The target is a bacterial rhodanese-like domain-containing protein.

Target sequence: LHKPTDDPVLDVRRREEFERSHNAVAVNIPVNELMGRMDEVPAARLWVHCASGYRSAVAASLLQRDGHDVVHVDANFRELKKSGLPMA

Starting minibinder sequence: NRFHRFLEYLFLAMLDVEPDERKLQYFLQNFLGGDPSEKEIVRGLEKYLRENFSEEQRREIARRVAELFRRDQ

Predicted complex (target, then binder):
Amino acid sequence: LHKPTDDPVLDVRRREEFERSHNAVAVNIPVNELMGRMDEVPAARLWVHCASGYRSAVAASLLQRDGHDVVHVDANFRELKKSGLPMA
Amino acid sequence: NRFHRFLEYLFLAMLDVEPDERKLQYFLQNFLGGDPSEKEIVRGLEKYLRENFSEEQRREIARRVAELFRRDQ
């Protein structure tokens, strides 16, 4: 299965990591802020990533408990970069 | 990755047994905000579970995690 290009992408890394480099379409909510910022999360199917997968695994559980349809995409960060998708 | 799935199931189980978000936010801020190694996460979780859940609650958490893995089969 392939990610539709218009599904929202949530990057749960720290703000400093996001500001250095990130997928151009990603929204950043660091995992430690997520429980207090759930109203900022899109209702659609949500693709969640970080760098190594630990933070996105926890974020996925929190989002699923809040009722979101979540795809955990920790491996795809490298693939997105390799595919030539815009980075900022 | 099986460790990432373990973390996911463990957090879901902990929230079902004790939905005290302040305790979980403390763990998230101090452990996962810095990108720790797997060994650091395991030791931190062992301490966190011992300090924040009774023995009965820990047994129930373990049961729920095992059930989630079984259903994943």

All the structures and binding outcomes below are computed predictions, and none has been measured.

## Mutant 1: N1S, E8H, L12K, I41L

With N1S, E8H, L12K and I41L, the binder ranks far higher than the starting design. In its first helix, His8 keeps the hydrogen bond that Glu8 makes to the target's Gln64, adds others to the backbone of Ala57 and Ser61, and rests against Ala60 and Ser61. Binder Lys12 preserves the Ser61 contact and also bonds to Gln64.

Binder Ser1 only grazes the target's Asp74, and Leu41 takes over isoleucine's contact with target Tyr54. Elsewhere, binder Asp35 gains a salt bridge to target Arg14. Histidine's close fit to the target helix is a plausible contributor, though the four mutations share the credit. This mutant becomes the template, the design on which further mutations are made.

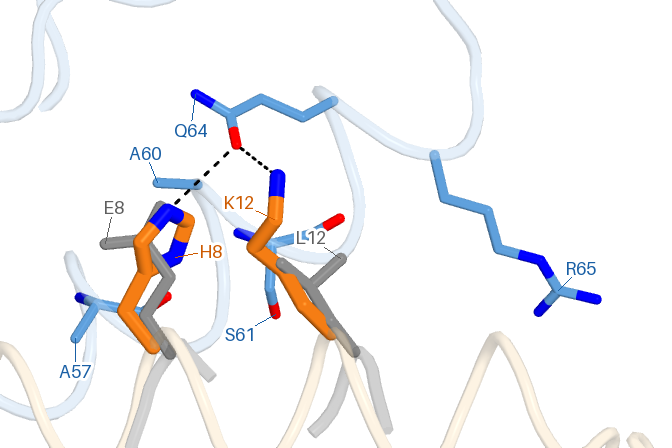
E8H and L12K, with old side chains in gray, new ones in orange and target residues, including Ala57, Ser61 and Gln64, in blue. These views use one predicted model apiece and draw its polar contacts as dashes; the discussion ignores those that don't recur across predictions.

## Mutant 2: E21F, G33F, D35N, E38V

Combining E21F, G33F, D35N and E38V gives a mutant that ranks far lower than the template, with no reliably predicted complex. In the template, binder Glu21 and Asp35 form salt bridges with the target's Arg65 and Arg14, while binder Gly33 and Glu38 make only glancing contacts. Removing both charged partners of those arginines may be costly, but the effect cannot be separated from the added bulk.

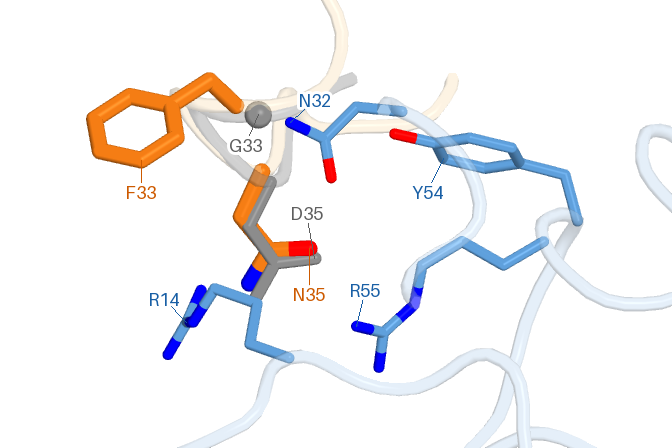
D35N and G33F near the target's Arg14, Asn32, Tyr54 and Arg55.

## Mutant 3: F11V, E21Q, P36F

F11V, E21Q and P36F together rank far lower, and the binder's position becomes uncertain. The template sets Phe11 against target Val58, pairs Glu21 with target Arg65, and has a backbone hydrogen bond between Pro36 and target Tyr54. Valine could leave a hydrophobic gap, glutamine lacks the charge for a salt bridge, and losing proline may loosen the loop.

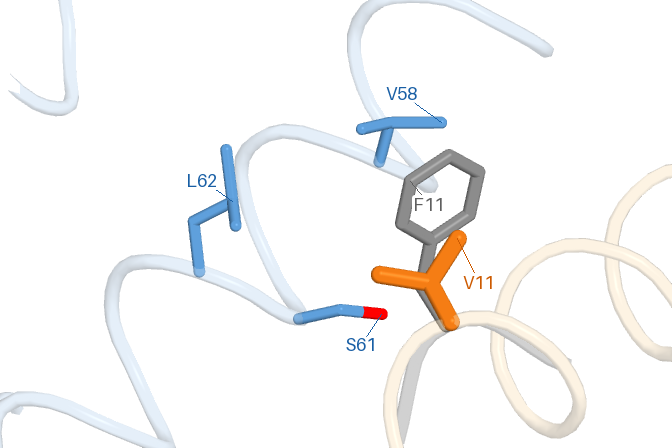
F11V beside the target's Val58, Ser61 and Leu62.

## Mutant 4: L7Y, L28Y, P36I

The mutant carrying L7Y, L28Y and P36I ranks far below the template. Before the change, binder Leu7 lies against target Tyr54, and Leu28, in the second helix, meets target Met35 and Leu62. Tyrosines may be too large or polar for these spots, and the loop again loses its proline. Without a dependable model of the complex, these remain guesses.

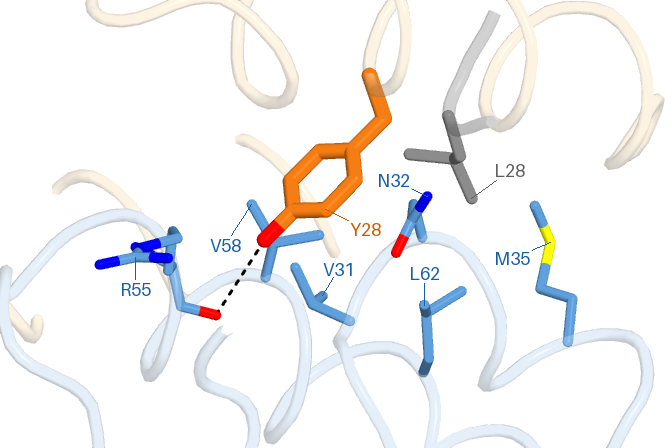
L28Y among the target's Val31, Asn32, Met35, Val58 and Leu62.

## Mutant 5: E18S, E21Q, Q29Y, L32F

E18S, E21Q, Q29Y and L32F leave the design ranking lower. Binder Phe32 keeps leucine's contacts with target Val31 and Val58 and extends to Asn32, Tyr54 and Arg55. Binder Tyr29 engages target Asn32 and Glu33 more closely than glutamine does, while position 18 stays off the interface.

Binder Gln21 still touches target Met35 but gives up the Arg65 salt bridge, although binder Asp16 picks one up. The contacts do not readily explain the drop, and they show that touching more of the target is no guarantee of a higher rank.

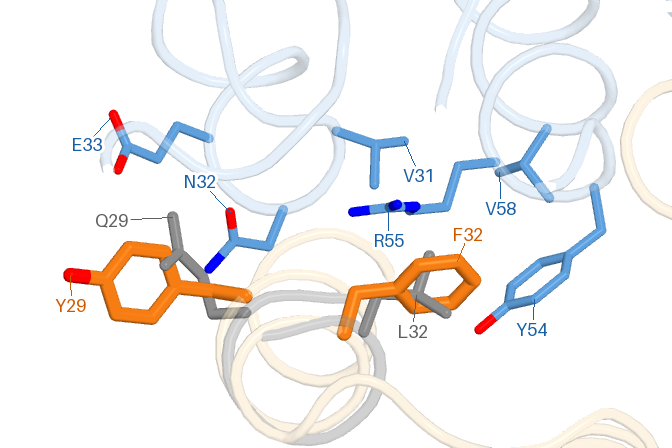
L32F and Q29Y with the target's Val31, Asn32, Glu33, Tyr54, Arg55 and Val58.

## Mutant 6: F3Y, L15W, E38V

Introducing F3Y, L15W and E38V sends the rank far lower, and no convincing binding arrangement emerges. Binder Phe3 and Glu38 only brush target Tyr54 in the template, whereas Leu15 sits against target Leu62 and Arg65. An oversized tryptophan at that closer contact is the natural suspect, though it is not tested alone.

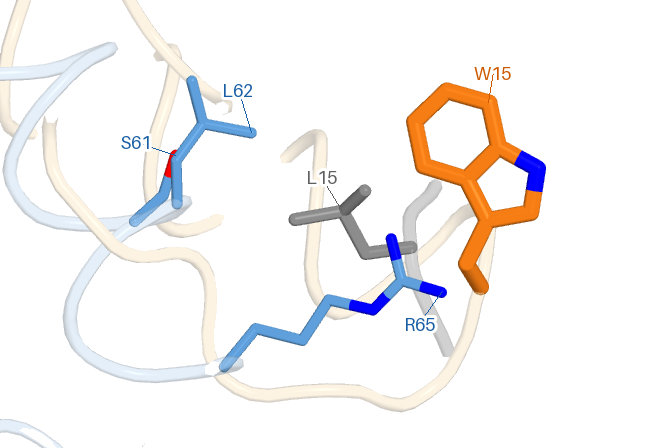
L15W overlaid on the template's pose, near the target's Ser61, Leu62 and Arg65.

## Mutant 7: Q25K

Q25K on its own ranks about level with the template. Either side chain at this second-helix position leans on target Met35, presumably through the methylene groups they both have. Binder Leu32 and Glu38 gain contacts with target Asn32 and Tyr54, respectively, to no clear benefit. The template keeps Gln25.

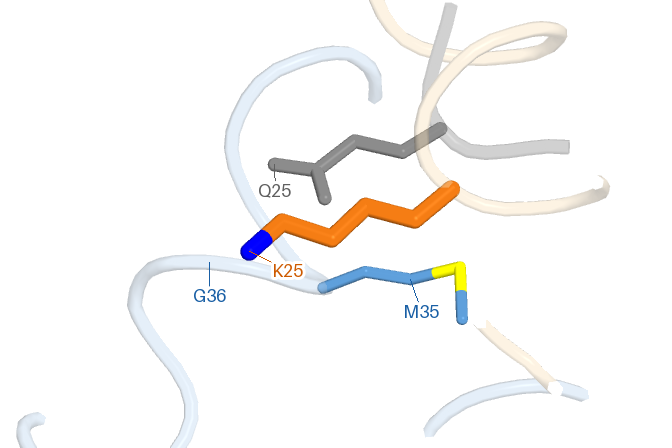
Q25K next to the target's Met35 and Gly36.

## Mutant 8: H8R

The single mutation H8R probably ranks lower. Where histidine hydrogen-bonds to the target's Ala57, Ser61 and Gln64, arginine merely skims them, and binder Lys12 loses its own bond to Gln64. A compact ring seems to place its polar atoms against this helix better than a long, flexible chain does. His8 stays.

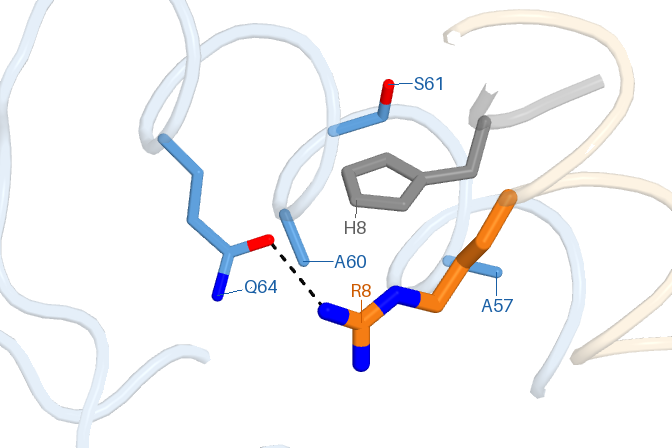
H8R facing the target's Ala57, Ala60, Ser61 and Gln64.

## Mutant 9: L15K, Q25D, L28A, D35S

A far lower rank follows L15K, Q25D, L28A and D35S. The new contacts cannot be trusted, but all four original residues touch the target: Leu15 at target Leu62 and Arg65, Gln25 at Met35, Leu28 at Met35 and Leu62, and Asp35 at Arg14. The combination likely strips hydrophobic cover from the target's Met35 and Leu62 while also removing a salt bridge.

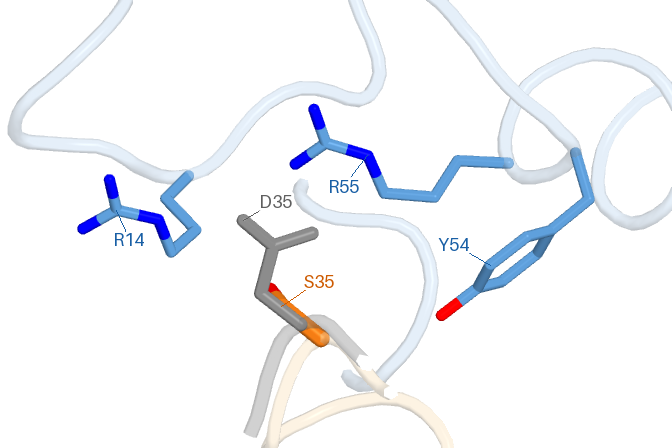
D35S near the target's Arg14, Tyr54 and Arg55.

## Mutant 10: D35Y

D35Y alone ranks lower than the template. From its binder loop, the tyrosine lies against target Arg14, Glu17 and Arg55 and hydrogen-bonds to Glu17, but aspartate's salt bridge with Arg14 is gone. Beside two arginines, a negative charge appears to be worth more than the broader surface of an aromatic ring.

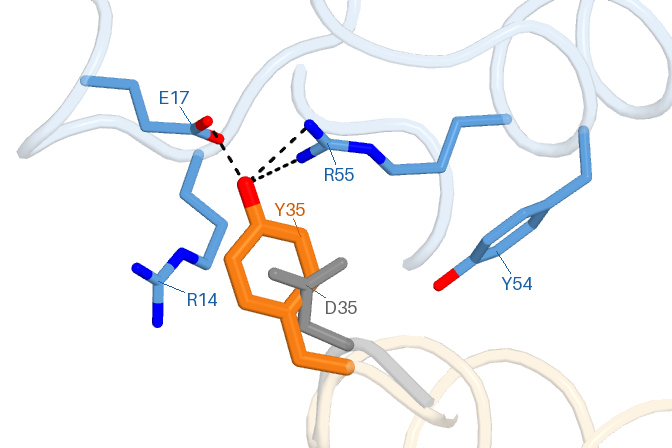
D35Y with the target's Arg14, Glu17, Tyr54 and Arg55.

## Mutant 11: E18S, L28F, P36L, L41D

With E18S, L28F, P36L and L41D, the design ranks far lower and cannot be placed on the target with any certainty. Leu41, in the binder's third helix, normally rests on target Tyr54, and aspartate is probably a poor partner for that ring. Phe28 might also crowd target Met35 and Leu62, and replacing Pro36 could disturb its backbone bond with Tyr54. Binder Glu18 has no lasting contact to lose.

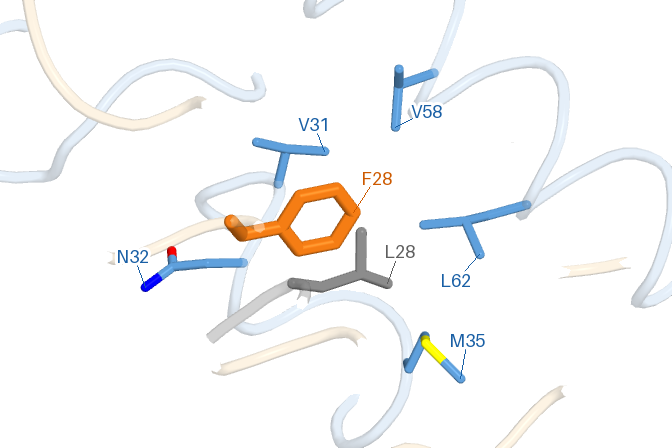
L28F amid the target's Val31, Asn32, Met35, Val58 and Leu62.

## Mutant 12: H8R, F11A, Y48F

The set H8R, F11A and Y48F ranks far lower, leaving the complex unresolved. H8R is already a probable liability by itself, and binder Tyr48 makes no consistent contact with the target. The steeper fall suggests that trimming Phe11 to alanine, which takes its ring away from target Val58, adds to the damage.

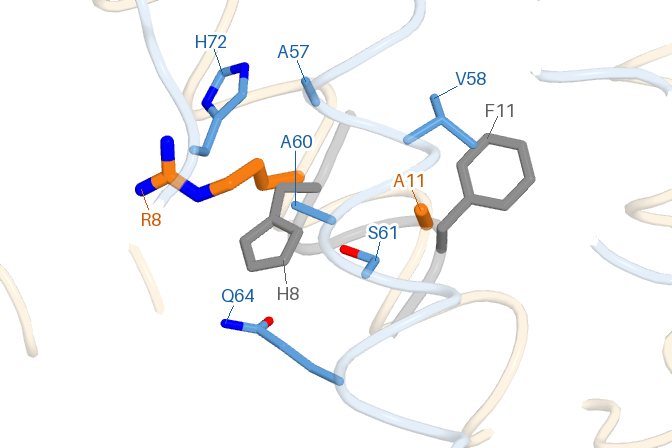
H8R and F11A opposite the target's Ala57, Val58, Ser61 and Gln64.

## Mutant 13: K12L, Q29D, L45I

The mutant with K12L, Q29D and L45I ranks higher. Binder Asp29 turns a faint contact with target Asn32 into a hydrogen bond, and its helix neighbors Gln25 and Leu28 also engage Asn32. Position 12 returns to leucine, keeping target Ser61 but dropping the bond to Gln64, while position 45 remains off the interface.

There are other losses, including binder Glu21's contact with target Met35 and Leu28's with target Leu62. A better fit around Asn32 may outweigh them, though no mutation is isolated here. All three pass into the new template.

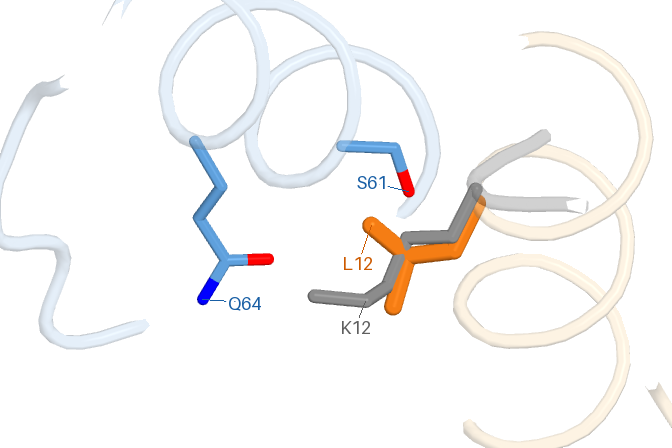
K12L beside the target's Ser61 and Gln64.

## Mutant 14: F11Y

F11Y ranks far lower than the new template. One added hydroxyl is enough to leave the binder without a credible predicted placement. Phe11 sits against target Val58, and a likely reading is that this hydrophobic spot offers neither room nor a hydrogen-bond partner for a polar tip.

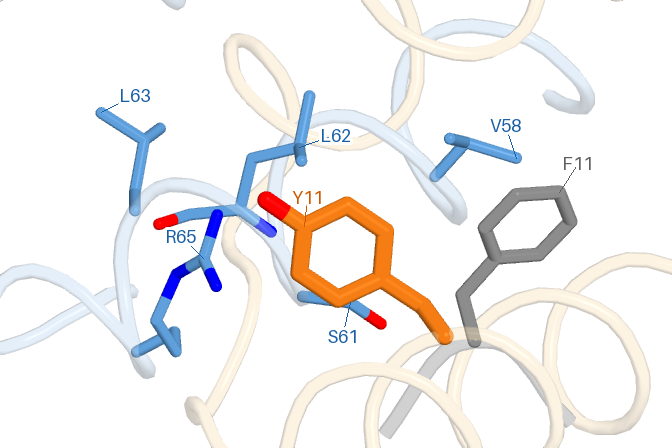
F11Y overlaid on the template's pose, near the target's Val58, Ser61 and Leu62.

## Mutant 15: L24V

Making only L24V, in the binder's second helix, yields a far lower rank. Valine still touches target Met35, as leucine does, so the local contact does not explain the result. The losses appear in the first helix: His4 loses its bond to the backbone of target Ser52, His8 loses a backbone bond with target Ser61, and Leu12 parts from Ser61. The shorter, beta-branched side chain may alter how the binder's helices sit together.

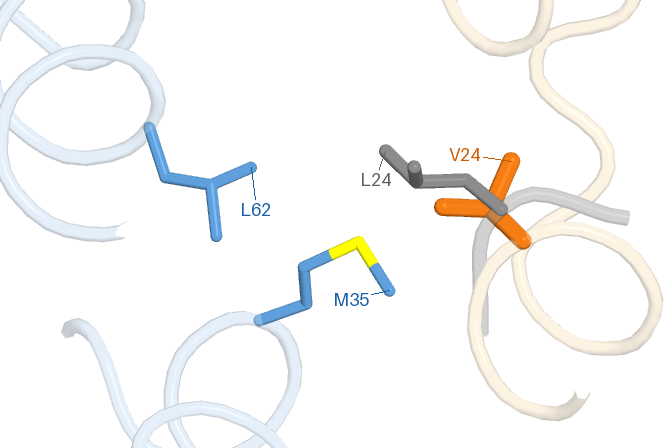
L24V by the target's Met35 and Leu62.

## Mutant 16: L15F, E38D, L41R

Together, L15F, E38D and L41R rank far lower, with no well-defined complex. The template's Leu15 fits among target Ser61, Leu62 and Arg65, and its Leu41 meets target Tyr54, which Glu38 only grazes. A rigid ring at 15 or a charge at 41 could each spoil a site that suits leucine.

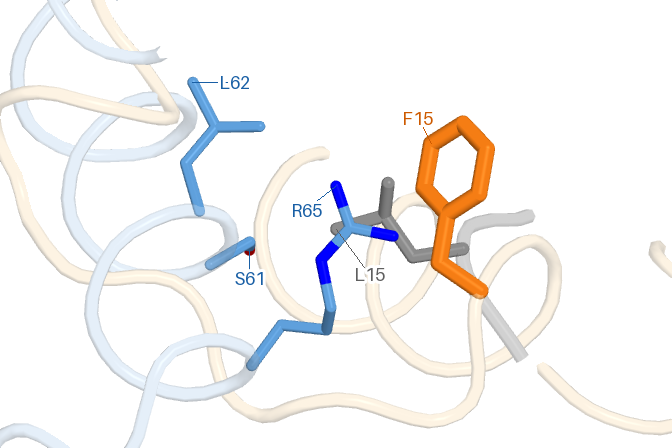
L15F overlaid on the template's pose, with the target's Ser61, Leu62 and Arg65.

## Mutant 17: G33L

G33L, at the end of the binder's second helix, ranks higher. Glycine hardly reaches the target's Arg14, Asn32 and Arg55, whereas leucine settles against Arg14 and Asn32 and makes backbone hydrogen bonds with both arginines. Binder Gly34 loses its backbone bond to Arg55, but Leu32 gains contact with target Val31, and Asp35 is no longer close to the like-charged target Glu17. Leucine seems to fill unused space and adjust the adjoining loop, and it joins the template.

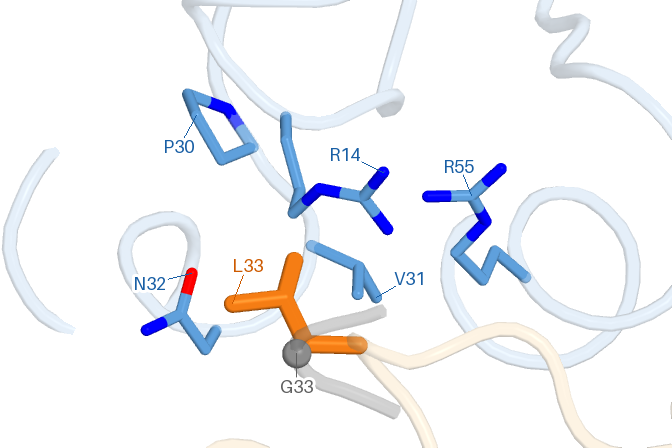
G33L among the target's Arg14, Val31, Asn32 and Arg55.

## Mutant 18: L15M, R22S, E51R

Adding L15M, R22S and E51R makes the design rank far lower. Of leucine's target partners Ser61, Leu62 and Arg65, Met15 retains only Arg65. The binder shifts, gaining some contacts but losing those of Ser1, Phe3 and His4 with target Asp74, Tyr54 and Ser52, respectively. Positions 22 and 51 have no stable target contact before or after, which points toward L15M, although they could affect the binder's own fold.

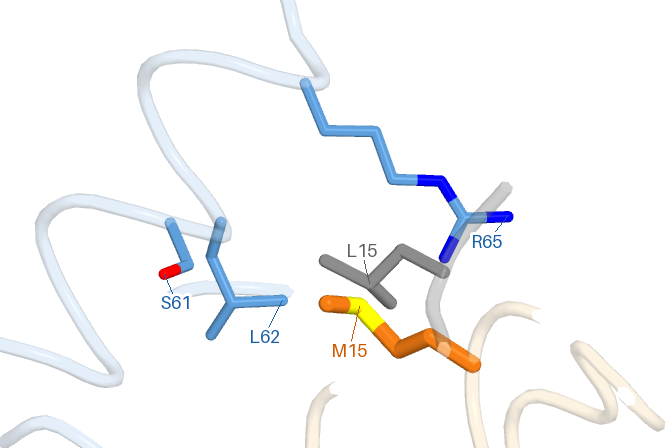
L15M near the target's Ser61, Leu62 and Arg65.

## The final design

Mutant 17 is the best overall and ranks far higher than the start, with a confidently predicted interface. It carries N1S, E8H, Q29D, G33L, I41L and L45I, with position 12 back at its original leucine.

Final sequence: SRFHRFLHYLFLAMLDVEPDERKLQYFLDNFLLGDPSEKELVRGIEKYLRENFSEEQRREIARRVAELFRRDQ

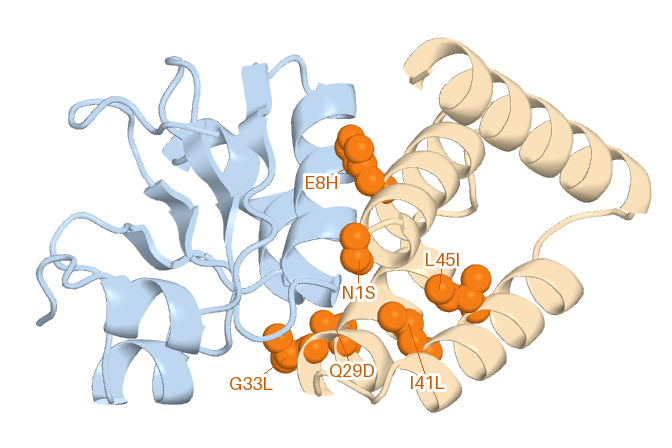
The final complex, with the target in pale blue, the binder in pale orange and side chains that differ from the start as orange spheres.

## What this target wants

The predictions favor closely sized hydrophobic side chains along the target helix running from Tyr54 to Arg65. Binder Phe3, Leu7 and Leu41 gather around target Tyr54, Phe11 and Leu32 cover target Val58, and Leu15 meets target Leu62. Binder Leu24 rests on target Met35, and leucine is preferred to glycine at 33, beside target Arg14 and Asn32.

Around this core, they favor matched polar groups: binder His4 and His8 bonding to the target's backbone, Asp29 bonding to target Asn32, and acids facing arginines. Binder Glu21 pairs with target Arg65, while Asp35 pairs with target Arg14 earlier and Arg55 in the final design.

The clearest things to avoid, each tested alone, are tyrosine at binder position 11 or 35, valine at 24 and probably arginine at 8. Every mutant that replaces Leu15, Glu21, Leu28 or Pro36, or puts a charge at 41, also ranks lower, though always in company with other mutations.